# Remodelling a minibinder for a DUF306 protein

The target is the DUF306 domain-containing protein from *Leadbetterella byssophila*.

Target sequence: MLVVLLSSCADLKEETQYNGALSGGEFEISSLLRNKWRLEAYETGPVSKSVLIEFRPQKNLQGNYILSGISAVNFFEAGFHVGKENALQIAQLSVTEIAGMKAEMEFEEEYFRRLSEIKAYFFRNSRLVLTDLKGHEMIFRPEK

Starting binder sequence: NPPVPRFRVTEKMTPEEIEAVRAHLAQMLDLSEAEQAEVVRILRAGDLDALFEFVYRAFFRPRQ

Co-folded model of the target and the binder:
Amino acid sequence: MLVVLLSSCADLKEETQYNGALSGGEFEISSLLRNKWRLEAYETGPVSKSVLIEFRPQKNLQGNYILSGISAVNFFEAGFHVGKENALQIAQLSVTEIAGMKAEMEFEEEYFRRLSEIKAYFFRNSRLVLTDLKGHEMIFRPEK
Amino acid sequence: NPPVPRFRVTEKMTPEEIEAVRAHLAQMLDLSEAEQAEVVRILRAGDLDALFEFVYRAFFRPRQ
């Protein structure tokens, strides 16, 4: 695979990684695990409610890694898996049902809708950005 | 898309509701048996402030 460098195959080098090393699609997650993360903003601007998340290396019964979180008033868990080109899928979202003020519940409704639609992740200025690839972003800063 | 499962949390919960929340938090936070017993006591007491303190403390404990 290293000799492929001479074939001007930057895309092919990435495809070769897929072809040779990662049969079945296991991909590195360590960058997500590096920090707990605090929601800072959407593409529309800063958020006013607290959300904390943590990506964990343990797998659930369905074989997905575990995403845990504390939203404005509720606690939640989901499965996640990653794929090529920083694909990120969120699955099996489950949430406690603790009653909050109307603004908190409306915030959480939007938050969970956005989270369920995420398709990819990337890093920008030490921030974690989750995106649906349609221009919507959830921007998280490192927390500890 | 299918409905998101919800786990009712109030100051008065049935044993079945308490068990569902215990299982959810145990997986979410990778709780030990001792921690699970503690959160069940908190849920039985209906002490929501203690529950939030417990969850934040467990969430920020060292990853390794």

Every structure and every effect on binding described here comes from computation rather than experiment.

## Round 1: Val9Ala and Arg63Asn

Q: What happens when Val9Ala and Arg63Asn shorten two of the binder's loop residues?

A: The pair is predicted to be severely damaging, and the starting design remains the incumbent. Val9 rests against the target's Thr96 and Ile98, while Arg63 forms a salt bridge with target Glu54. Alanine offers less nonpolar surface and asparagine has no charge, so either could be responsible. The variant cannot be reliably placed on the target.

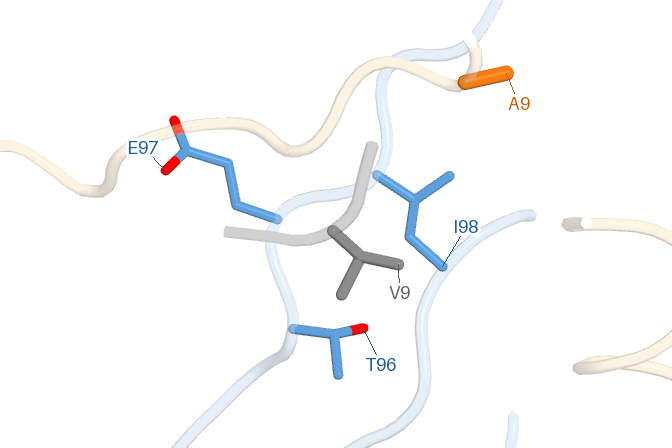
Val9Ala overlaid on the earlier pose near target Thr96, Glu97 and Ile98, with the old side chain gray, the new one orange and target residues blue. Throughout, dashed lines are the polar contacts of just the one model drawn; some don't hold up in repeat predictions, and the text doesn't count them.

## Round 2: Phe7Glu and Arg61Pro

Q: How does the binder fare with Phe7Glu in its strand and Arg61Pro in its tail?

A: These replacements are predicted to be highly damaging, leaving no credible binding position. Phe7 lies against target Ser94 and makes backbone hydrogen bonds with Val95 and Glu97, whereas Arg61 only grazes target Lys36. A charge may be costly beside the paired strands, or proline may distort the tail.

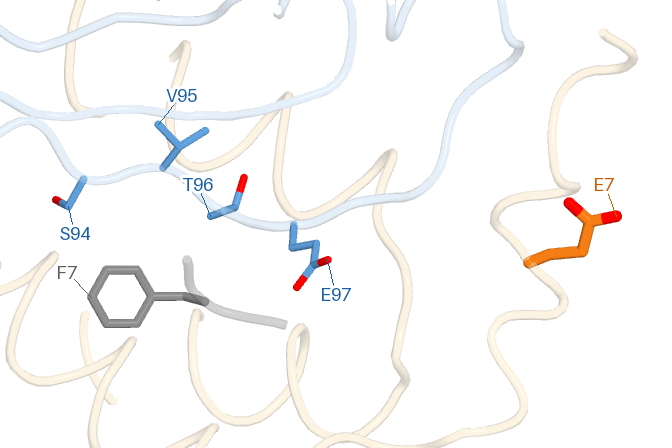
Phe7Glu overlaid on the earlier pose, beside target Ser94 through Glu97.

## Round 3: Val4Gln and Leu29Lys

Q: What about Val4Gln, just before the binder's strand, with Leu29Lys in its first helix?

A: Together they are predicted to be very damaging, and the modelled complex becomes uncertain. Val4 touches target Leu93 and Ser94, a contact that polar glutamine may suit poorly. Leu29 hardly reaches target Arg56, so any harm from lysine might act through the binder's own fold.

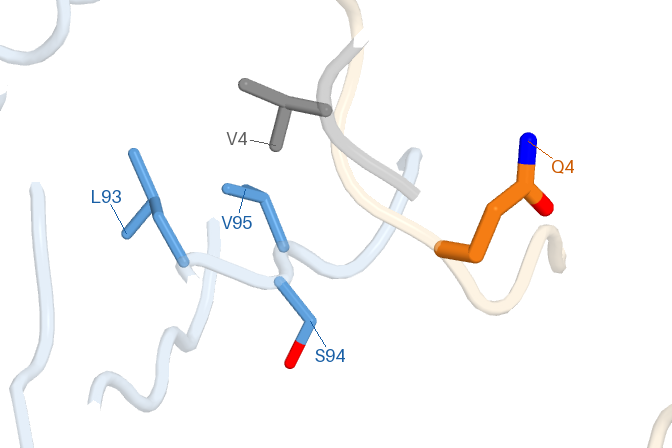
Val4Gln superimposed on the earlier pose, near target Leu93, Ser94 and Val95.

## Round 4: His24Ala

Q: What does His24Ala, in the binder's first helix, do on its own?

A: It is predicted to be severely damaging. His24 nestles against target Phe76, Glu77 and Ser94, hydrogen bonding to the serine. With alanine, no dependable pose emerges, probably because a methyl group is too small to fill this site.

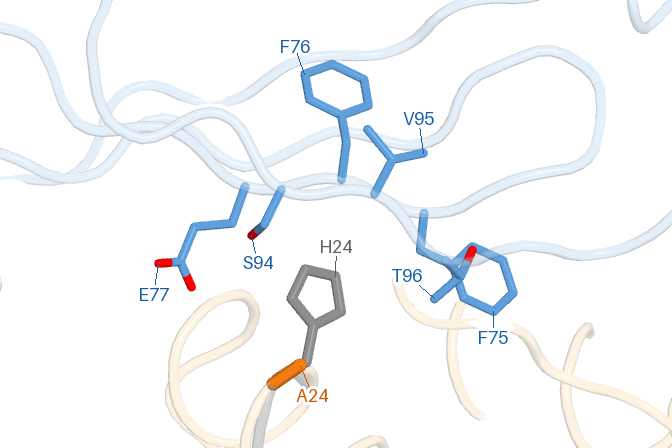
His24Ala overlaid on the earlier pose, facing target Phe75 through Glu77 and Ser94 through Thr96.

## Round 5: Tyr56Glu and Arg61Met

Q: How do Tyr56Glu, in the binder's third helix, and Arg61Met, in its tail, turn out?

A: The combination is predicted to be strongly damaging, with no trustworthy placement. Tyr56 covers the target's Leu52 and Ile70, nonpolar side chains that offer a carboxylate little. That makes glutamate the likelier cause, although the replacement at the peripheral Arg61 cannot be ruled out.

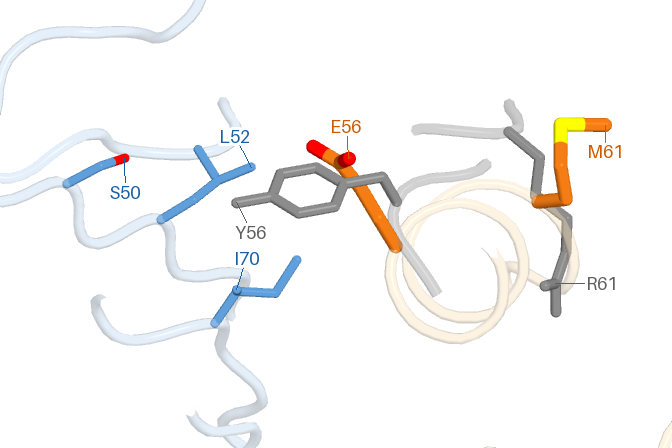
The Tyr56Glu and Arg61Met variant, with target Ser50, Leu52 and Ile70.

## Round 6: Phe7Tyr

Q: Does adding a hydroxyl to the binder's strand through Phe7Tyr matter?

A: The replacement is predicted to be advantageous, and this variant becomes the incumbent. Like phenylalanine, tyrosine touches target Ser94 and pairs its backbone with Val95 and Glu97. The contacts are unchanged, so they do not explain the gain.

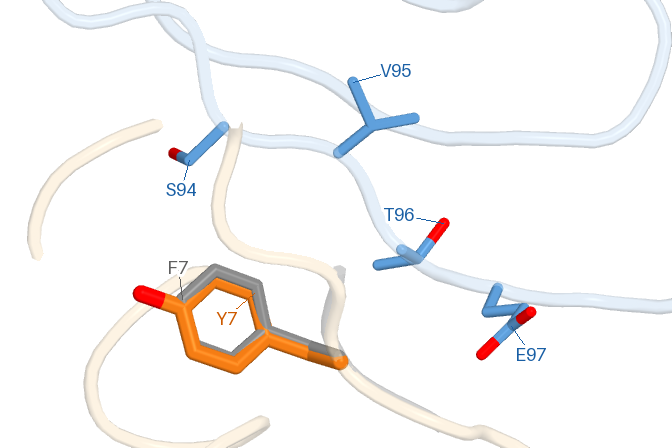
Phe7Tyr alongside target Ser94, Val95, Thr96 and Glu97.

## Round 7: Val9Lys and Phe59His

Q: What follows from Val9Lys, after the binder's strand, and Phe59His, in its third helix?

A: The result is predicted to be severely damaging, and no convincing complex forms. Phe59 spans target Lys36, Leu52, Ile53, Glu54 and Ile70, a patch that the smaller, more polar histidine may cover poorly. Lysine also brings a charge to where Val9 meets target Thr96 and Ile98. Either could account for the loss.

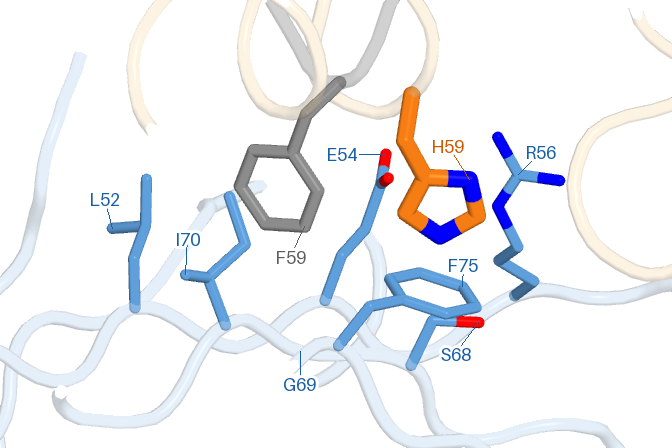
Phe59His among target residues including Leu52, Glu54 and Ile70.

## Round 8: Pro5Gln and Phe52His

Q: How does the binder respond to Pro5Gln in its strand and Phe52His in its third helix?

A: This pair is predicted to be advantageous, and both join Tyr7 in the incumbent. Gln5 keeps the backbone hydrogen bond to target Val95 and adds one to Leu93, plausibly using the amide hydrogen that proline lacks. His52 stays against target Phe75 and Ile98, trading phenylalanine's packing with Val73 for a hydrogen bond to that residue's backbone. Either new bond may help, even as binder His24 loses its bond to target Ser94.

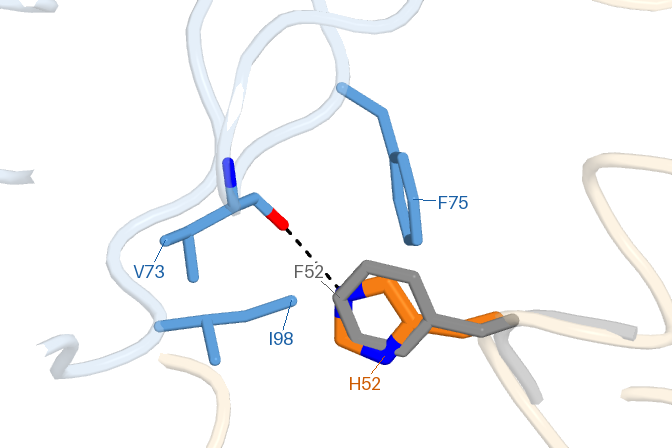
Phe52His beside target Val73, Phe75 and Ile98.

## Round 9: Tyr56Asp and Phe60Ala

Q: What is the effect of Tyr56Asp and Phe60Ala, both in the binder's third helix?

A: They are predicted to be highly damaging. In the incumbent, Tyr56 leans on target Leu52, and Phe60 meets target Lys36, Leu52 and Glu143. Afterward, Asp56 merely brushes target Ile70 and Ala60 scarcely reaches Lys36. Lost aromatic cover around target Leu52 is the likely cause, though each replacement's share is unknown.

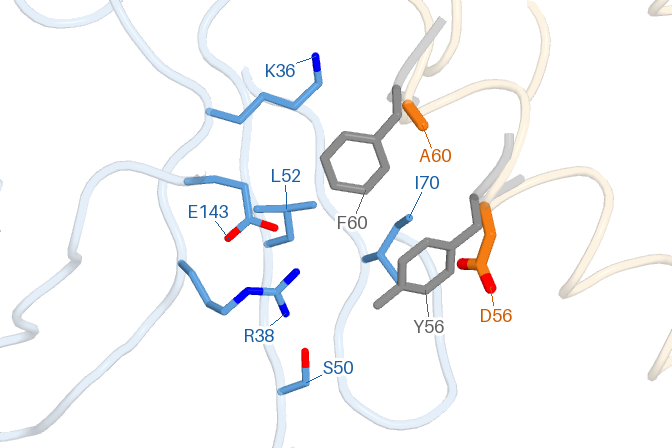
Phe60Ala and Tyr56Asp near target Lys36, Leu52, Ile70 and Glu143.

## Round 10: Tyr7His and Val55Ala

Q: Where do Tyr7His in the strand and Val55Ala in the third helix leave the binder?

A: Behind the incumbent, as the pair is predicted to be damaging. His7 preserves the strand pairing and gains a hydrogen bond to target Ser94. Ala55 still touches target Phe75 but loses valine's contact with Ile70. The new bond apparently fails to make up for a smaller ring, reduced packing or both.

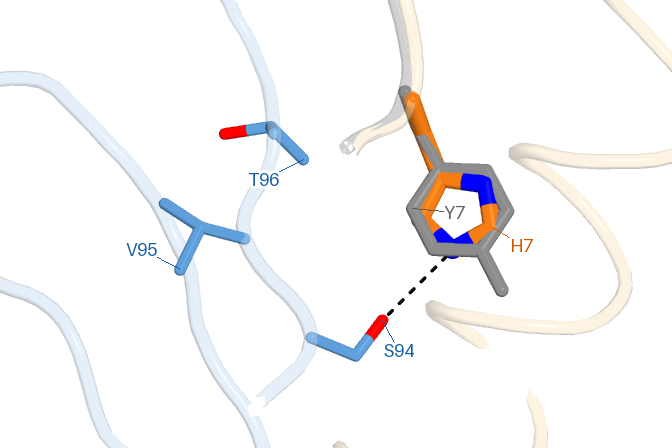
Tyr7His next to target Ser94, Val95 and Thr96.

## Round 11: His24Phe and Gln27Arg

Q: What comes of His24Phe and Gln27Arg in the binder's first helix?

A: The combination is predicted to be advantageous, and both are carried into the new incumbent. Where His24 touches target Phe76 and Ser94, Phe24 also reaches Phe75, Glu77 and Thr96. Arg27 retains a backbone hydrogen bond to target Arg56 but gives up glutamine's contacts with Glu77. The ring's broader packing seems the likelier benefit, though this round alone cannot separate the two.

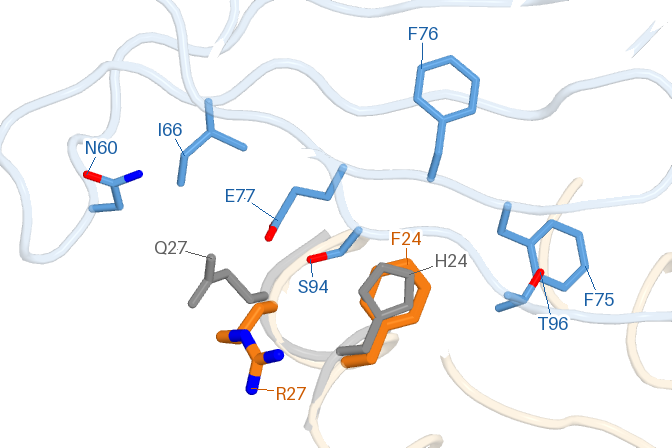
His24Phe and Gln27Arg with target residues including Phe75, Phe76, Glu77 and Ser94.

## Round 12: Gln5Ile and Phe24Lys

Q: How does a binder with Gln5Ile in the strand and Phe24Lys in the first helix compare?

A: These replacements are predicted to be very damaging. Ile5 reproduces glutamine's contacts, which points suspicion at position 24. Lys24 hydrogen bonds to target Ser94 and touches Thr96, but abandons Phe75, Phe76 and Glu77. Polar bonds seem a poor substitute for the ring's packing.

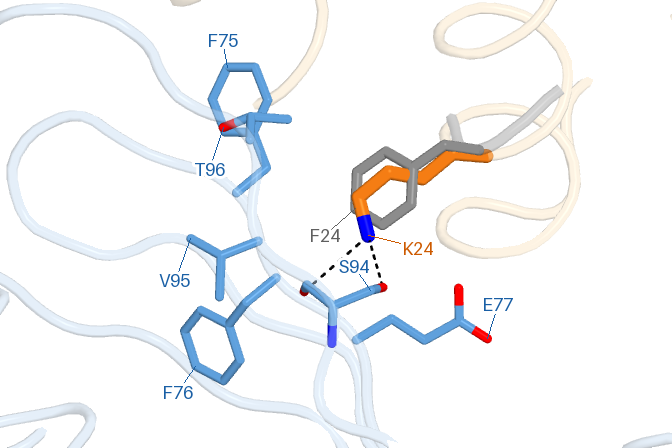
Phe24Lys facing target Phe75 through Glu77 and Ser94 through Thr96.

## Round 13: Val9Glu and Leu51Val

Q: What if the binder takes Val9Glu in its loop and Leu51Val in its third helix?

A: Doing so is predicted to be damaging. Val51 keeps leucine's contact with target Phe75, but Glu9 finds no lasting partner, losing valine's contacts with target Thr96, Glu97 and Ile98. The binder shifts, and its Val4 and Gln5 part from target Leu93. Glutamate may be loosening the strand by removing a nonpolar anchor.

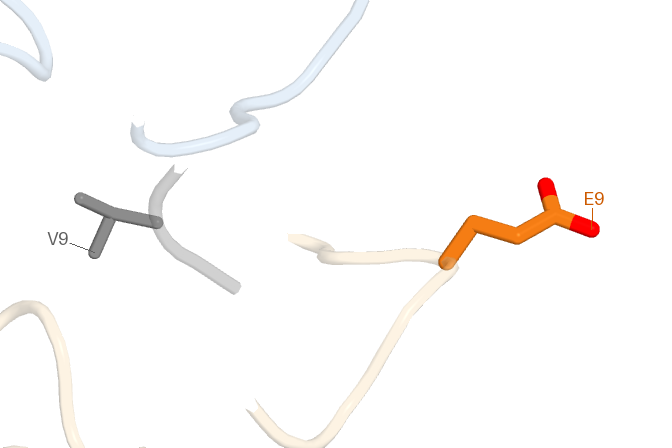
Val9Glu with the old binder overlaid on the new pose, and no target residue near enough to draw.

## Round 14: Tyr7Trp and Phe59Gln

Q: How do Tyr7Trp in the strand and Phe59Gln in the third helix affect the binder?

A: Their joint effect is predicted to be severely damaging. Trp7 maintains the backbone pairing while touching target Thr96 instead of Ser94. Gln59 keeps target Ile70 and makes a backbone hydrogen bond to Lys36, but loses Leu52, Ile53 and Glu54. That shrunken footprint is a plausible cause, though tryptophan's bulk may contribute.

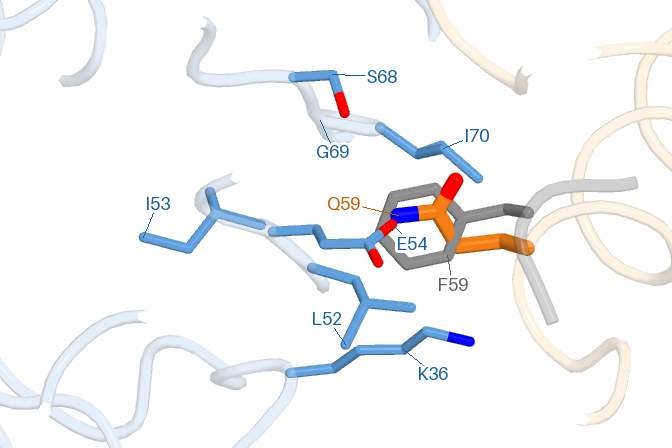
Phe59Gln near target Lys36, Leu52, Ile53, Glu54 and Ile70.

## Round 15: Phe24His and Phe60Ala

Q: What happens with Phe24His in the binder's first helix and Phe60Ala in its third?

A: The pair is predicted to be strongly damaging. His24 retreats to target Phe76 and Ser94, while Ala60 loses target Leu52 and Glu143 and only skims Lys36. Both losses may matter. Phe60Ala also appears in round 9, which suggests that its ring is valuable without isolating its effect.

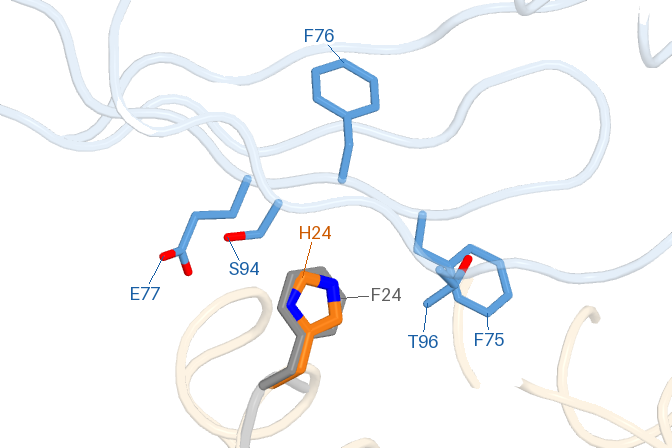
Phe24His beside target Phe75, Phe76, Glu77, Ser94 and Thr96.

## Round 16: Arg27His and Phe59Met

Q: What do Arg27His in the first helix and Phe59Met in the third do to the binder?

A: They are predicted to be tolerated, with little net change, so the incumbent stays. Met59 reaches target Leu52, Ile53, Glu54 and Ile70 as phenylalanine does, suggesting that a flexible nonpolar chain can stand in for the ring. His27 adds contacts with target Ile66 and Glu77, including a hydrogen bond to the latter, which could mask a cost.

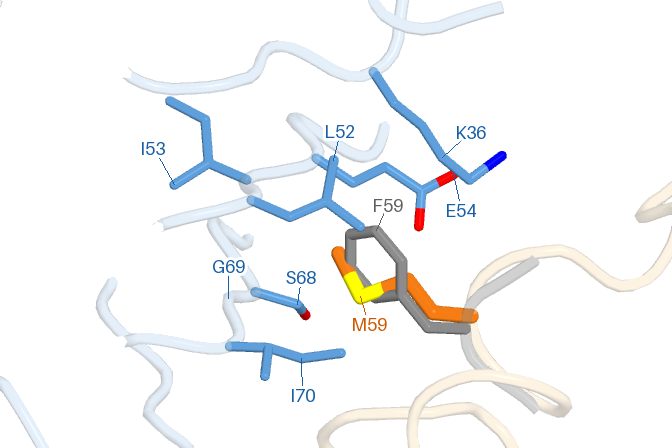
Phe59Met near target Lys36, Leu52, Ile53, Glu54 and Ile70.

## Round 17: Arg27Gln

Q: What does Arg27Gln, restoring a starting residue in the binder's first helix, do alone?

A: The reversal is predicted to be tolerated and essentially neutral, and the incumbent keeps Arg27. Gln27 regains its hydrogen bond and packing with target Glu77, while the backbone bond to target Arg56 persists. Since either residue serves about equally, the gain in round 11 most likely belongs to Phe24.

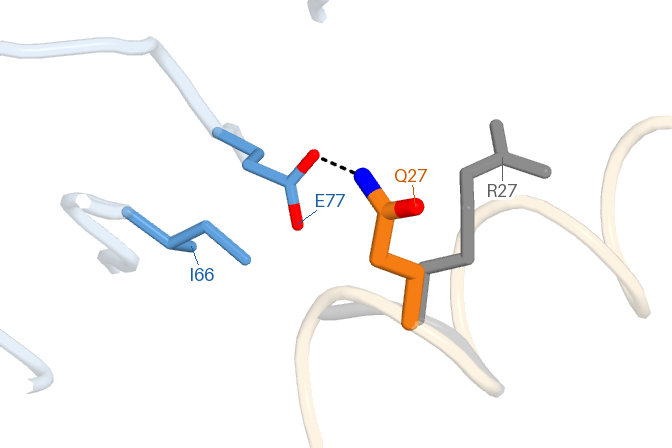
Arg27Gln beside target Ile66 and Glu77.

## The resulting design

The best design comes from round 11 and carries Pro5Gln, Phe7Tyr, His24Phe, Gln27Arg and Phe52His. Together these are predicted to be highly advantageous relative to the start, and the interface is modelled with confidence.

Final binder sequence: NPPVQRYRVTEKMTPEEIEAVRAFLARMLDLSEAEQAEVVRILRAGDLDALHEFVYRAFFRPRQ

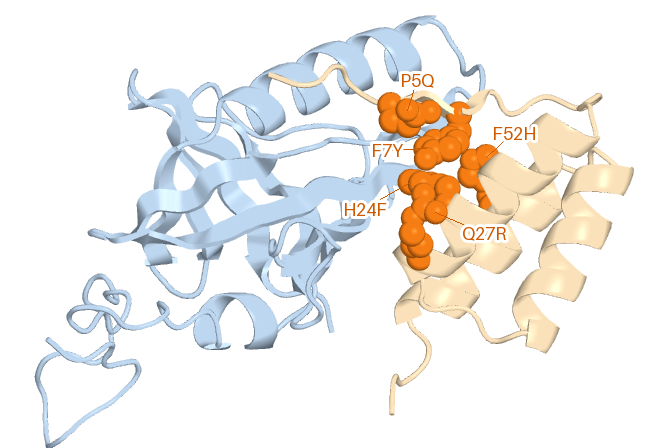
The whole final complex, with the target pale blue, the binder pale orange and side chains that differ from the start as orange spheres.

## What this target wants from a binder

The predictions favor a binder strand that pairs its backbone with target Leu93, Val95 and Glu97. Glutamine and isoleucine at binder position 5 both extend this pairing compared with proline, and tyrosine is preferred to phenylalanine at 7. The flanking Val4 and Val9 appear to serve as compact nonpolar anchors.

Around target Phe75 and Phe76, they favor phenylalanine at binder position 24, supported by the nonpolar Met28, Leu51 and Val55. Binder His52 combines ring packing with a hydrogen bond to the backbone of target Val73, though its benefit is not separated from that of Gln5. Position 27 is permissive, accepting arginine, glutamine and, alongside Met59, histidine.

Over target Leu52 and Ile70, they favor large, mostly nonpolar binder side chains: Tyr56, Phe60, and phenylalanine or methionine at 59. Nearby, binder Arg63 supplies a salt bridge to target Glu54.

The clearest thing to avoid is alanine at binder position 24. Paired replacements also argue, less directly, against charges at 7, 9, 24 and 56, polar residues at 4 and 59, and alanine at 9, 55 and 60. Overall, the predictions favor added hydrogen bonds only where the strand pairing and the broad nonpolar cover survive.